Reshaping a nanobody against an Eisenbergiella tayi Hpt domain

The surface this nanobody covered was almost entirely helical, a spread of hydrophobic side chains edged with charged and polar ones. It belongs to an Hpt domain-containing protein from Eisenbergiella tayi, of which the sequence here may be a single domain. Structures and the effect of each change all came from computational prediction, and nothing was measured.

Target sequence: MKFLKMVLKDTSFKDLCDAMEEQDYEKAFRAVHTLKGVLLNLGLTVQGRYAAALTEALRGRQENEEIKPLFTQLVSSYGEMCSAIKELAETSETGGIQNG

Starting nanobody: QVQLQESGGGLVQPGGSLRLSCSASGSISRISAMGWYRQALGKQRELVANITLGGYIYYIDSVKGRFTISRDNAKNMVYLQMNSLKPEDTAVYFCNALVFRSPYSGLVDIYWGQGTQVTVSS

The two are predicted to dock like this:
């Protein structure tokens, strides 16, 4: 949970979303590069691979056909990660009682 | 807390059209994405289309050219125009929204609607 709390305080996904809305691909590259590092260092391999793919698509700092679908896929995968983290944190705090 | 309400499902013949709508209400901070998923009988829920805050759109291959996602940011609405419907599009369609937990957080929560049935019968 300590490392997952570090993800909770990271702003790189929000920064990526802000940069993409502004179409500022330099900021977008820097944000997703940071996000990739955070995700991979925490062992979040699926989300990290989407972030890595978007990092490569943004390396040129110019719009191309790969950026939009990769960004949208990363957004979906990141949302799933956030839901899983919330469930894991709740299970840890409540002792993980299960019936069944 | 965010509530999502779908509408526009129904029964149509192959080749027909339907337009799904989804409204988000409640205590909404910034929405990072809205989208449509579907779940056919006996299958897992799958993404159909989503649209991000900046208007970036993704479709699965099986609906490209037939389905169009759009949104109205002022009303927190997302729409799915479904044309050239096929029997394999039969499913319960769910709207979702990914909402930032706070103005200062990089994390999002996922909210789901109750679903609306789309049936394409021969």
């Amino acid at each position: 949970m300590k490392f997952l709390k570090m993800v909770l305080k990271d702003t790189s996904f929000k920064d990526l979303c802000d940069a993409m809305e502004e179409q500022d691909y330099e900021k977008a590259f820097r944000a997703v590069h940071t996000l990739k590092g955070v995700l991979l260092n925490l062992g979040l391999t699926v989300q990290g691979r989407y972030a890595a793919a978007l990092t490569e698509a943004l390396r040129g700092r110019q719009e191309n056909e790969e950026i939009k679908p990769l960004f949208t896929q990363l957004v979906s995968s990141y949302g799933e990660m956030c839901s899983a983290i919330k469930e894991l944190a709740e299970t840890s705090e409540t002792g993980g009682i299960q019936n069944g | 807390q965010v509530q999502l309400q779908e509408s526009g499902g129904g029964l149509v013949q192959p080749g027909g059209s339907l337009r799904l709508s989804c409204s988000a209400s409640g205590s909404i901070s910034r929405i990072s994405a809205m989208g449509w998923y579907r779940q056919a009988l006996g299958k897992q829920r799958e993404l159909v289309a989503n649209i991000t805050l900046g208007g970036y759109i993704y479709y699965i291959d099986s609906v490209k050219g037939r389905f169009t996602i759009s949104r109205d940011n002022a009303k927190n609405m997302v729409y799915l125009q479904m044309n050239s419907l096929k029997p394999e599009d039969t499913a319960v369609y769910f709207c979702n929204a990914l909402v930032f937990r706070s103005p200062y957080s990089g994390l999002v929560d996922i909210y789901w609607g109750q679903g609306t049935q789309v049936t394409v019968s021969s």

Residues are numbered sequentially along each chain, without an antibody numbering scheme. In the starting model, the binder's CDR2 lay across target M20, E21 and the stretch from K68 to S76. CDR3 covered target L8, F13, K14, C17 and the helix from V75 to K86, while R30 of CDR1 formed salt bridges with target D18 and E21. Each step altered the best design so far and was compared with it.

The first step, I110T in CDR3, left predicted binding essentially unchanged. The isoleucine had rested against target G79, and the threonine instead hydrogen bonded to the G79 backbone and to target S83. A modest hydrophobic contact seemed to have been traded evenly for polar ones, and the starting design stayed in place.

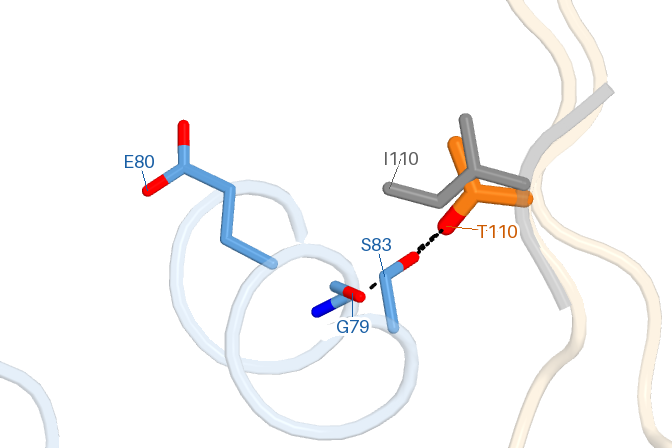
I110T beside target G79, E80 and S83, with the old side chain gray, the new one orange and target residues blue, as in all the close-ups. Here and below, any dashes link polar atoms that lie close in one sampled model; the description keeps to bonds found in a majority of the models.

Y56D, in CDR2, was predicted to impair binding severely. The tyrosine had lain against target M20, K68 and F71 and hydrogen bonded to the M20 backbone. With aspartate there, the model could not place the nanobody reliably. A short, charged side chain presumably could neither cover that largely nonpolar patch nor reach the backbone, and the tyrosine stayed.

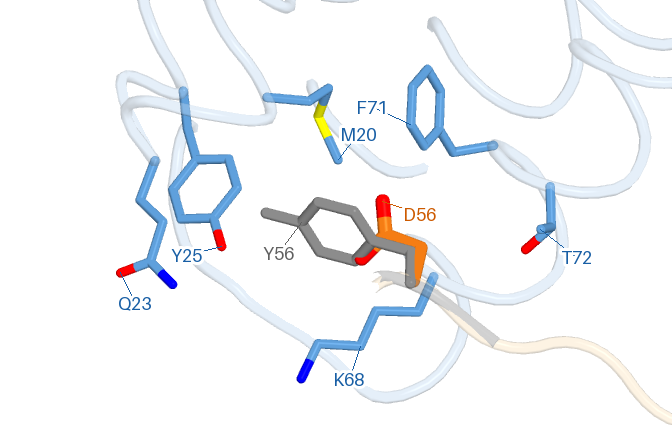
Y56D laid onto the earlier pose, near target M20, K68 and F71.

G54K, also in CDR2, made the nanobody far more likely to bind, by the model. The glycine had only grazed target E21, whereas the lysine lay along it and hydrogen bonded to its backbone. A long, positive side chain plausibly suited this acidic edge, although no salt bridge appeared. Binder L53 gave up its packing against E21, but the framework joined in, Y37 hydrogen bonding to target E80 and L47 settling against target S76. This became the best design so far.

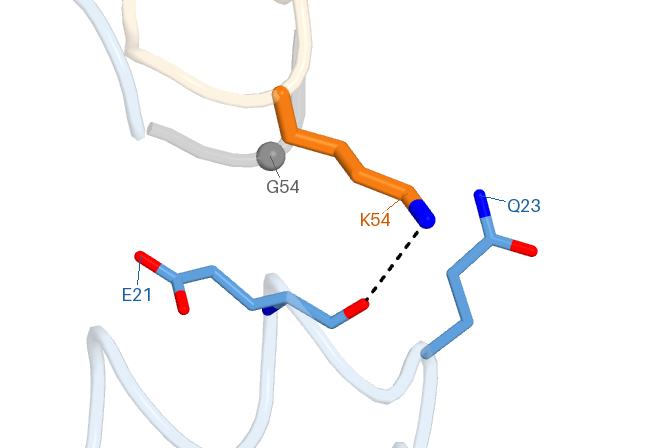
G54K with target E21 and Q23.

The pair S32T/Y56N underperformed badly in silico and was dropped. S32, in CDR1, had been just within reach of target F13, C17 and V75, and Y56 had by now added a hydrogen bond to target Q23. The variant had no dependable binding position. Losing the aromatic ring was the likelier cause, given Y56D, but the threonine's share could not be separated.

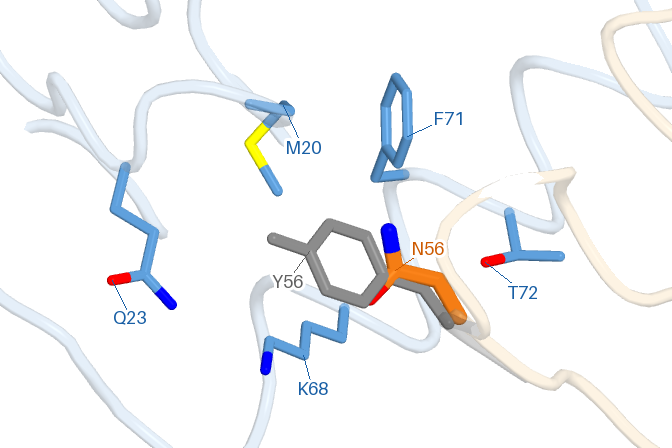
Y56N laid out with target M20, Q23, K68 and F71.

Y58I/L98W was expected to hurt, and was not kept. In CDR2, Y58 had covered target P69, T72 and Q73, hydrogen bonding to Q73. The nanobody now shifted, bringing the isoleucine against target F71, T72 and V75. In CDR3, the tryptophan retained the leucine's contacts with target V75 and G79 and also reached F13. CDR2 picked up new hydrogen bonds to target E21 and K68, while binder R30 lost its salt bridges. With so much rearranged, neither change could be blamed alone.

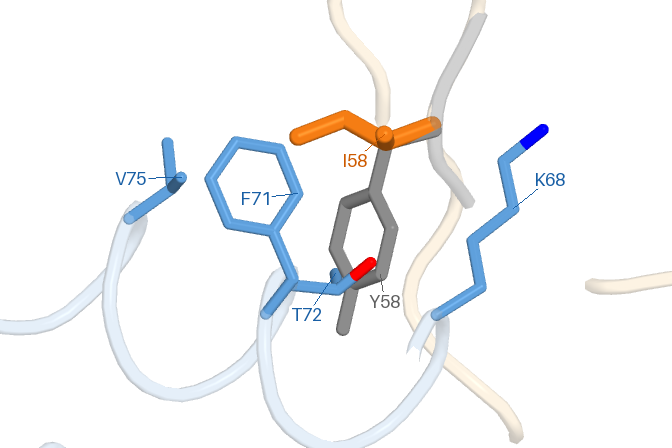
Y58I near target F71, T72 and V75, with the old binder laid onto the new pose.

With K54E the nanobody was much less likely to bind, by the model. The lysine's contact and backbone hydrogen bond with target E21 gave way to a complex too uncertain to interpret. Glutamate would have put a negative charge beside E21, so repulsion was a reasonable inference, consistent with lysine's advantage over glycine. K54 remained.

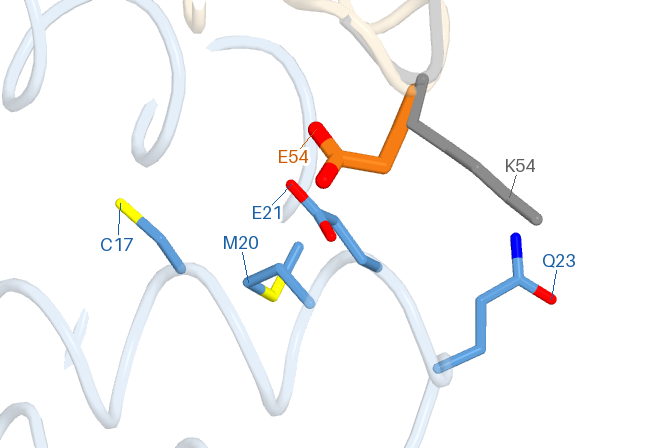
K54E laid onto the earlier pose, beside target M20, E21 and Q23.

G106R, in CDR3, was predicted to impair binding. The glycine had worked through its backbone, hydrogen bonding to the main chain of target D10 and to target Y78. Arginine lost those bonds and merely leaned on target T11. The loop probably needed glycine's small size or flexibility to approach so closely, and the change was discarded.

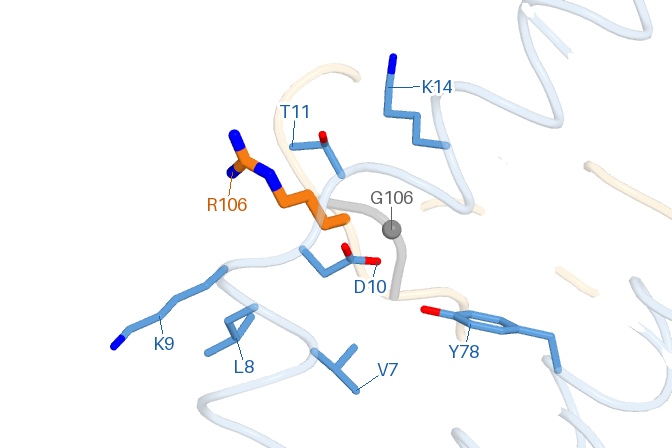
G106R among target D10, T11 and Y78.

R30T/L98D was expected to hurt a great deal. Binder R30 had paired with target D18 and E21, though close to the like-charged K14, and L98 had sat against target V75 and G79. No trustworthy arrangement emerged for the variant. An aspartate on that nonpolar surface would be costly to strip of water, but the arginine was removed at the same time, so the cause stayed open. Neither change was kept.

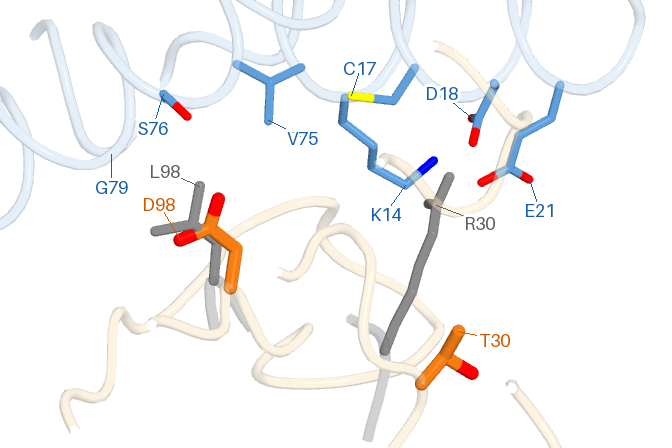
R30T/L98D laid onto the earlier pose, with target D18, E21, V75 and G79.

Two CDR3 changes, S105N/D109T, underperformed by a wide margin in silico and were set aside. Position 105 stayed peripheral, the serine skimming target L8 and K14 and the asparagine D10 and K14. Binder D109, however, had formed a salt bridge with target K86, and threonine found no lasting partner. R30's salt bridges also disappeared. The broken pairing with K86 was the most direct explanation, though it was not tested alone.

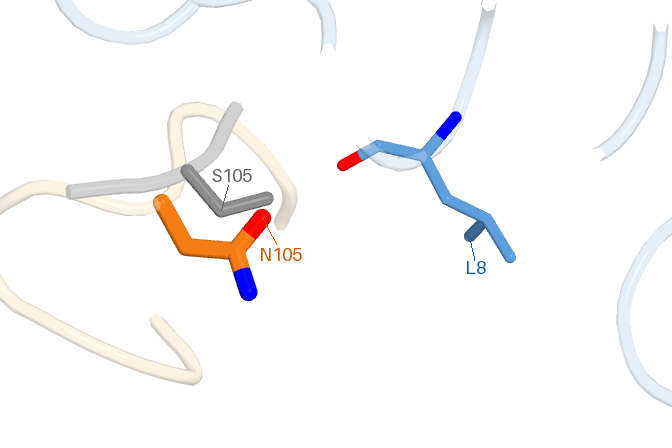
S105N near target L8.

R30G/L107G left the nanobody far less likely to bind, by the model. It removed both the arginine facing target D18 and E21 and the CDR3 leucine that lay against target V7 and L8, and the prediction no longer settled on a convincing complex. Glycine could replace neither the charge nor the hydrophobic cover, and may also have loosened the loops. The G54K design stood.

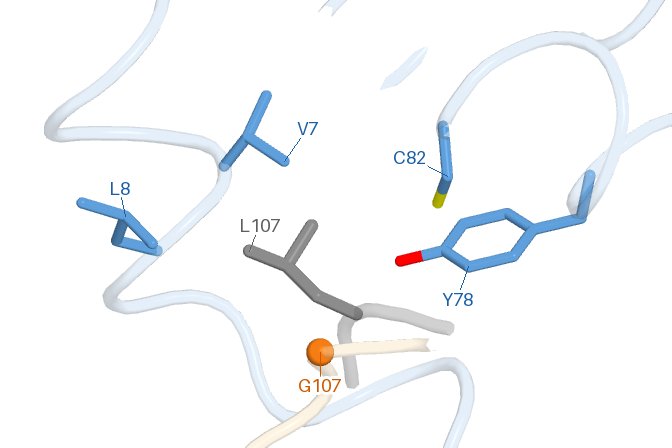
L107G laid onto the earlier pose, near target V7 and L8.

V108L, in CDR3, was predicted to improve binding. Valine had touched target C82, whereas leucine reached F13, Y78 and G79, suggesting that the longer side chain filled the hydrophobic space between the helices better. Binder L98 lost contact with G79, and the backbone of binder Y56 gained a hydrogen bond to target T72. The change joined G54K in the best design so far.

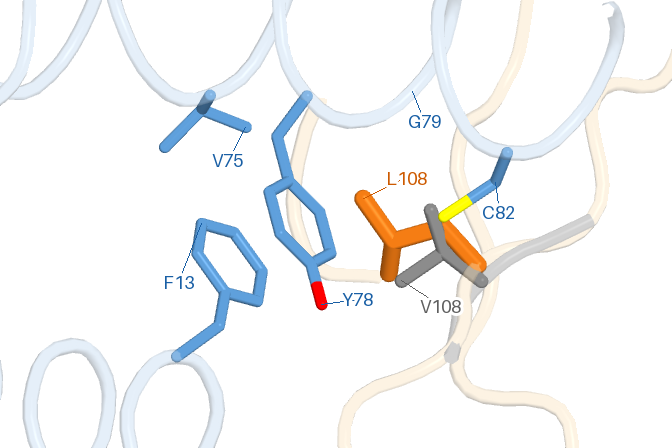
V108L among target F13, Y78, G79 and C82.

T52V, in CDR2, underperformed in silico and was not carried forward. Valine kept the threonine's contacts with target F71 and T72 and added V75, and neighboring binder L53 came against target C17, E21 and F71. Yet binder Y37 let go of target E80, and binder N50 lost its hydrogen bond to the T72 backbone. The extra hydrophobic contact apparently did not make up for these losses.

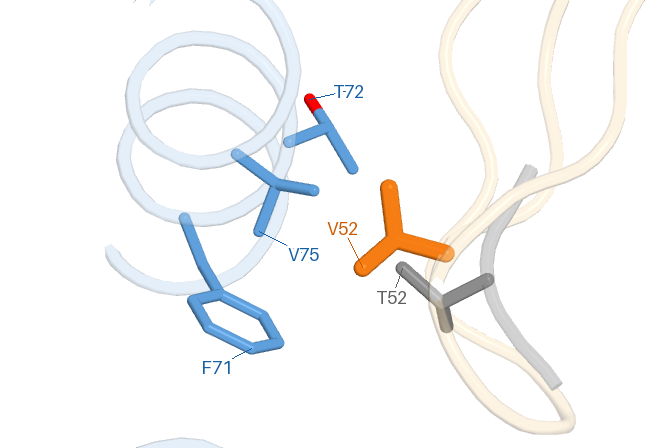
T52V with target F71, T72 and V75.

I110K was predicted to impair binding heavily, so the isoleucine stayed. Lysine formed a salt bridge with target E80, but abandoned the isoleucine's contacts with G79 and S83. Meanwhile binder R101 came close to the like-charged target K86, and R30 lost its salt bridges. Since threonine had been tolerated here, polarity alone was an unlikely culprit. The lysine's length or charge may have disturbed how the loop sat.

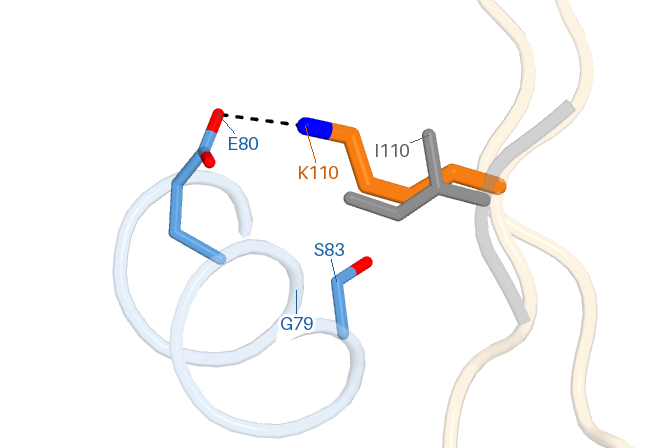
I110K beside target G79, E80 and S83.

Y58R was expected to hurt badly and was also discarded. The tyrosine had lain against target T72 and Q73, hydrogen bonding to the latter, and with arginine the model found no credible docking. Arginine is large and can donate hydrogen bonds too, so what it lacked was probably the rigid aromatic ring.

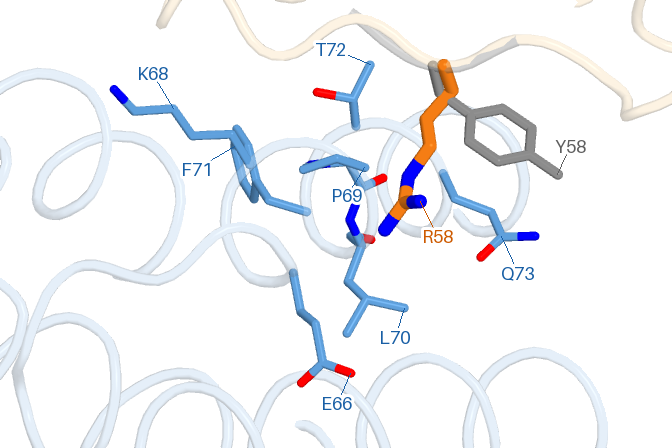
Y58R laid onto the earlier pose, near target P69, T72 and Q73.

R30G/I110F made binding less likely, by the model, and was dropped. Glycine offered nothing in place of the arginine's salt bridges to target D18 and E21. Phenylalanine preserved the contacts with target G79 and S83 and added E80, but binder R101 again approached target K86, and the Y56 backbone lost its bond to target T72. The same charge crowding had followed I110K, hinting that large residues at 110 displaced the loop, though the two changes could not be disentangled.

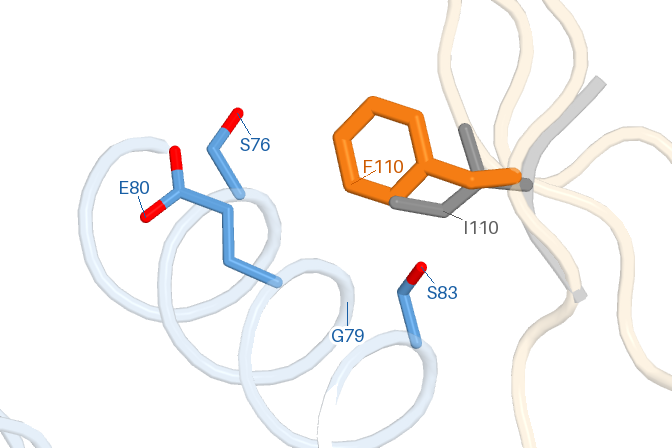
I110F with target G79, E80 and S83.

S32L/L53T outperformed the best design so far in silico and took its place. Where serine had hardly reached target F13, C17 and V75, leucine fitted against all of them. Binder L53 had only brushed target E21, and threonine made no persistent contact. Better filling of the hydrophobic patch was the natural reading, although neither change was tried alone. The gain came despite R30 losing its salt bridges, so these were evidently dispensable here. Their loss also moved R30 away from the like-charged target K14.

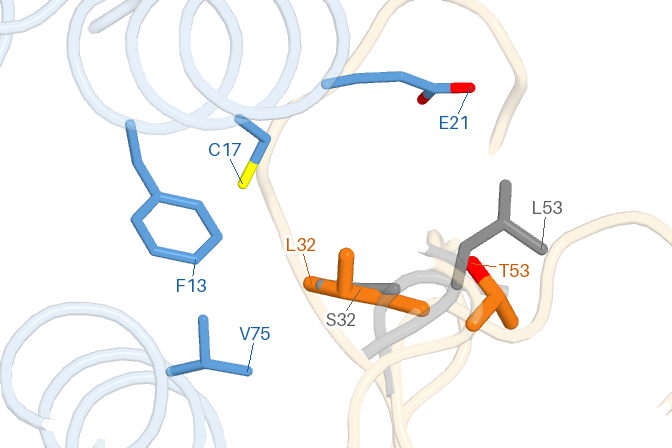
S32L/L53T with target F13, C17, E21 and V75.

I51E/Y56Q, both in CDR2, was predicted to weaken binding sharply and was not kept. I51 had been only marginally in touch with target T72, while Y56 had covered target M20, K68 and F71 and hydrogen bonded to M20 and Q23. The model could not position the variant with any certainty. Glutamine, like aspartate and asparagine before it, lacked the ring, but a charge at 51 might also have unsettled the nanobody's own fold.

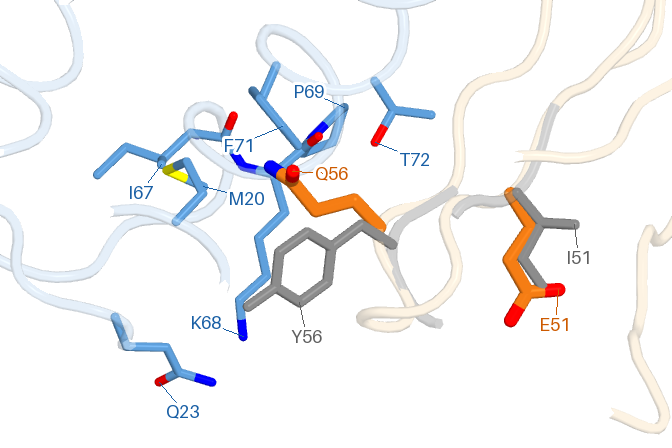
I51E/Y56Q laid onto the earlier pose, near target M20, Q23, F71 and T72.

Y58I, this time alone, underperformed markedly in silico. Of the tyrosine's contacts with target P69, T72 and Q73, isoleucine retained only T72. Binder F100 gained target F13, but L47 left target S76, and the hydrogen bonds from N50 to the T72 backbone and from Y56 to Q23 disappeared. Taken with Y58R, this suggested that the tyrosine helped seat all of CDR2, and it was retained.

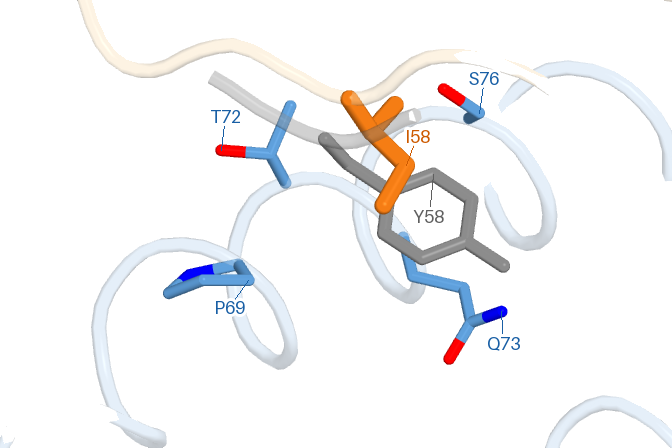
Y58I with target P69, T72 and Q73.

The best design overall therefore carried S32L/L53T/G54K/V108L. It had a confidently modelled interface and was far more likely to bind than the starting nanobody, by the model.

Final nanobody: QVQLQESGGGLVQPGGSLRLSCSASGSISRILAMGWYRQALGKQRELVANITTKGYIYYIDSVKGRFTISRDNAKNMVYLQMNSLKPEDTAVYFCNALVFRSPYSGLLDIYWGQGTQVTVSS

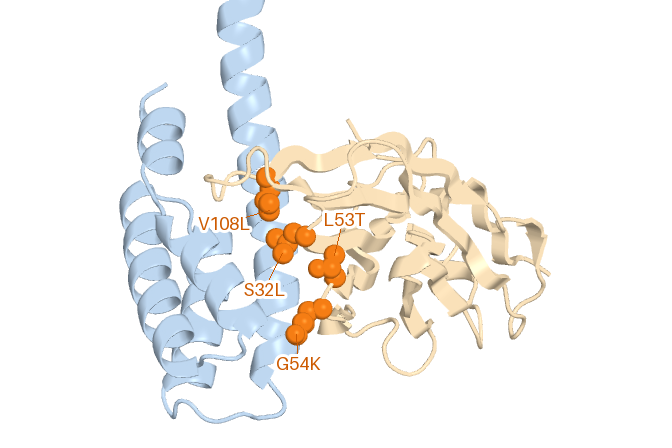
The whole final complex, with the target pale blue, the binder pale orange and side chains that differ from the start as orange spheres.

For this target, the predictions favored tyrosines at binder positions 56 and 58, the first over target M20, K68 and F71 and the second over P69, T72 and Q73. They favored leucine at 108 and, with T53 alongside, at 32, closing on target F13 from both loops. Lysine was preferred at 54 beside target E21, threonine at 52 against T72, and glycine at 106, where the backbone came close to the target. Isoleucine or threonine served at 110. Hydrophobic L98 and L107 and the D109 salt bridge to target K86 looked worth keeping, though they were only changed in pairs. Binder Y37, L47, N50 and F100 also lined the interface but were never varied.

The predictions argued against replacing either CDR2 tyrosine with a nonaromatic residue, putting an acid next to target E21, or introducing long, positive side chains at 106 or 110. An added contact or salt bridge was a poor bargain when it cost interactions elsewhere.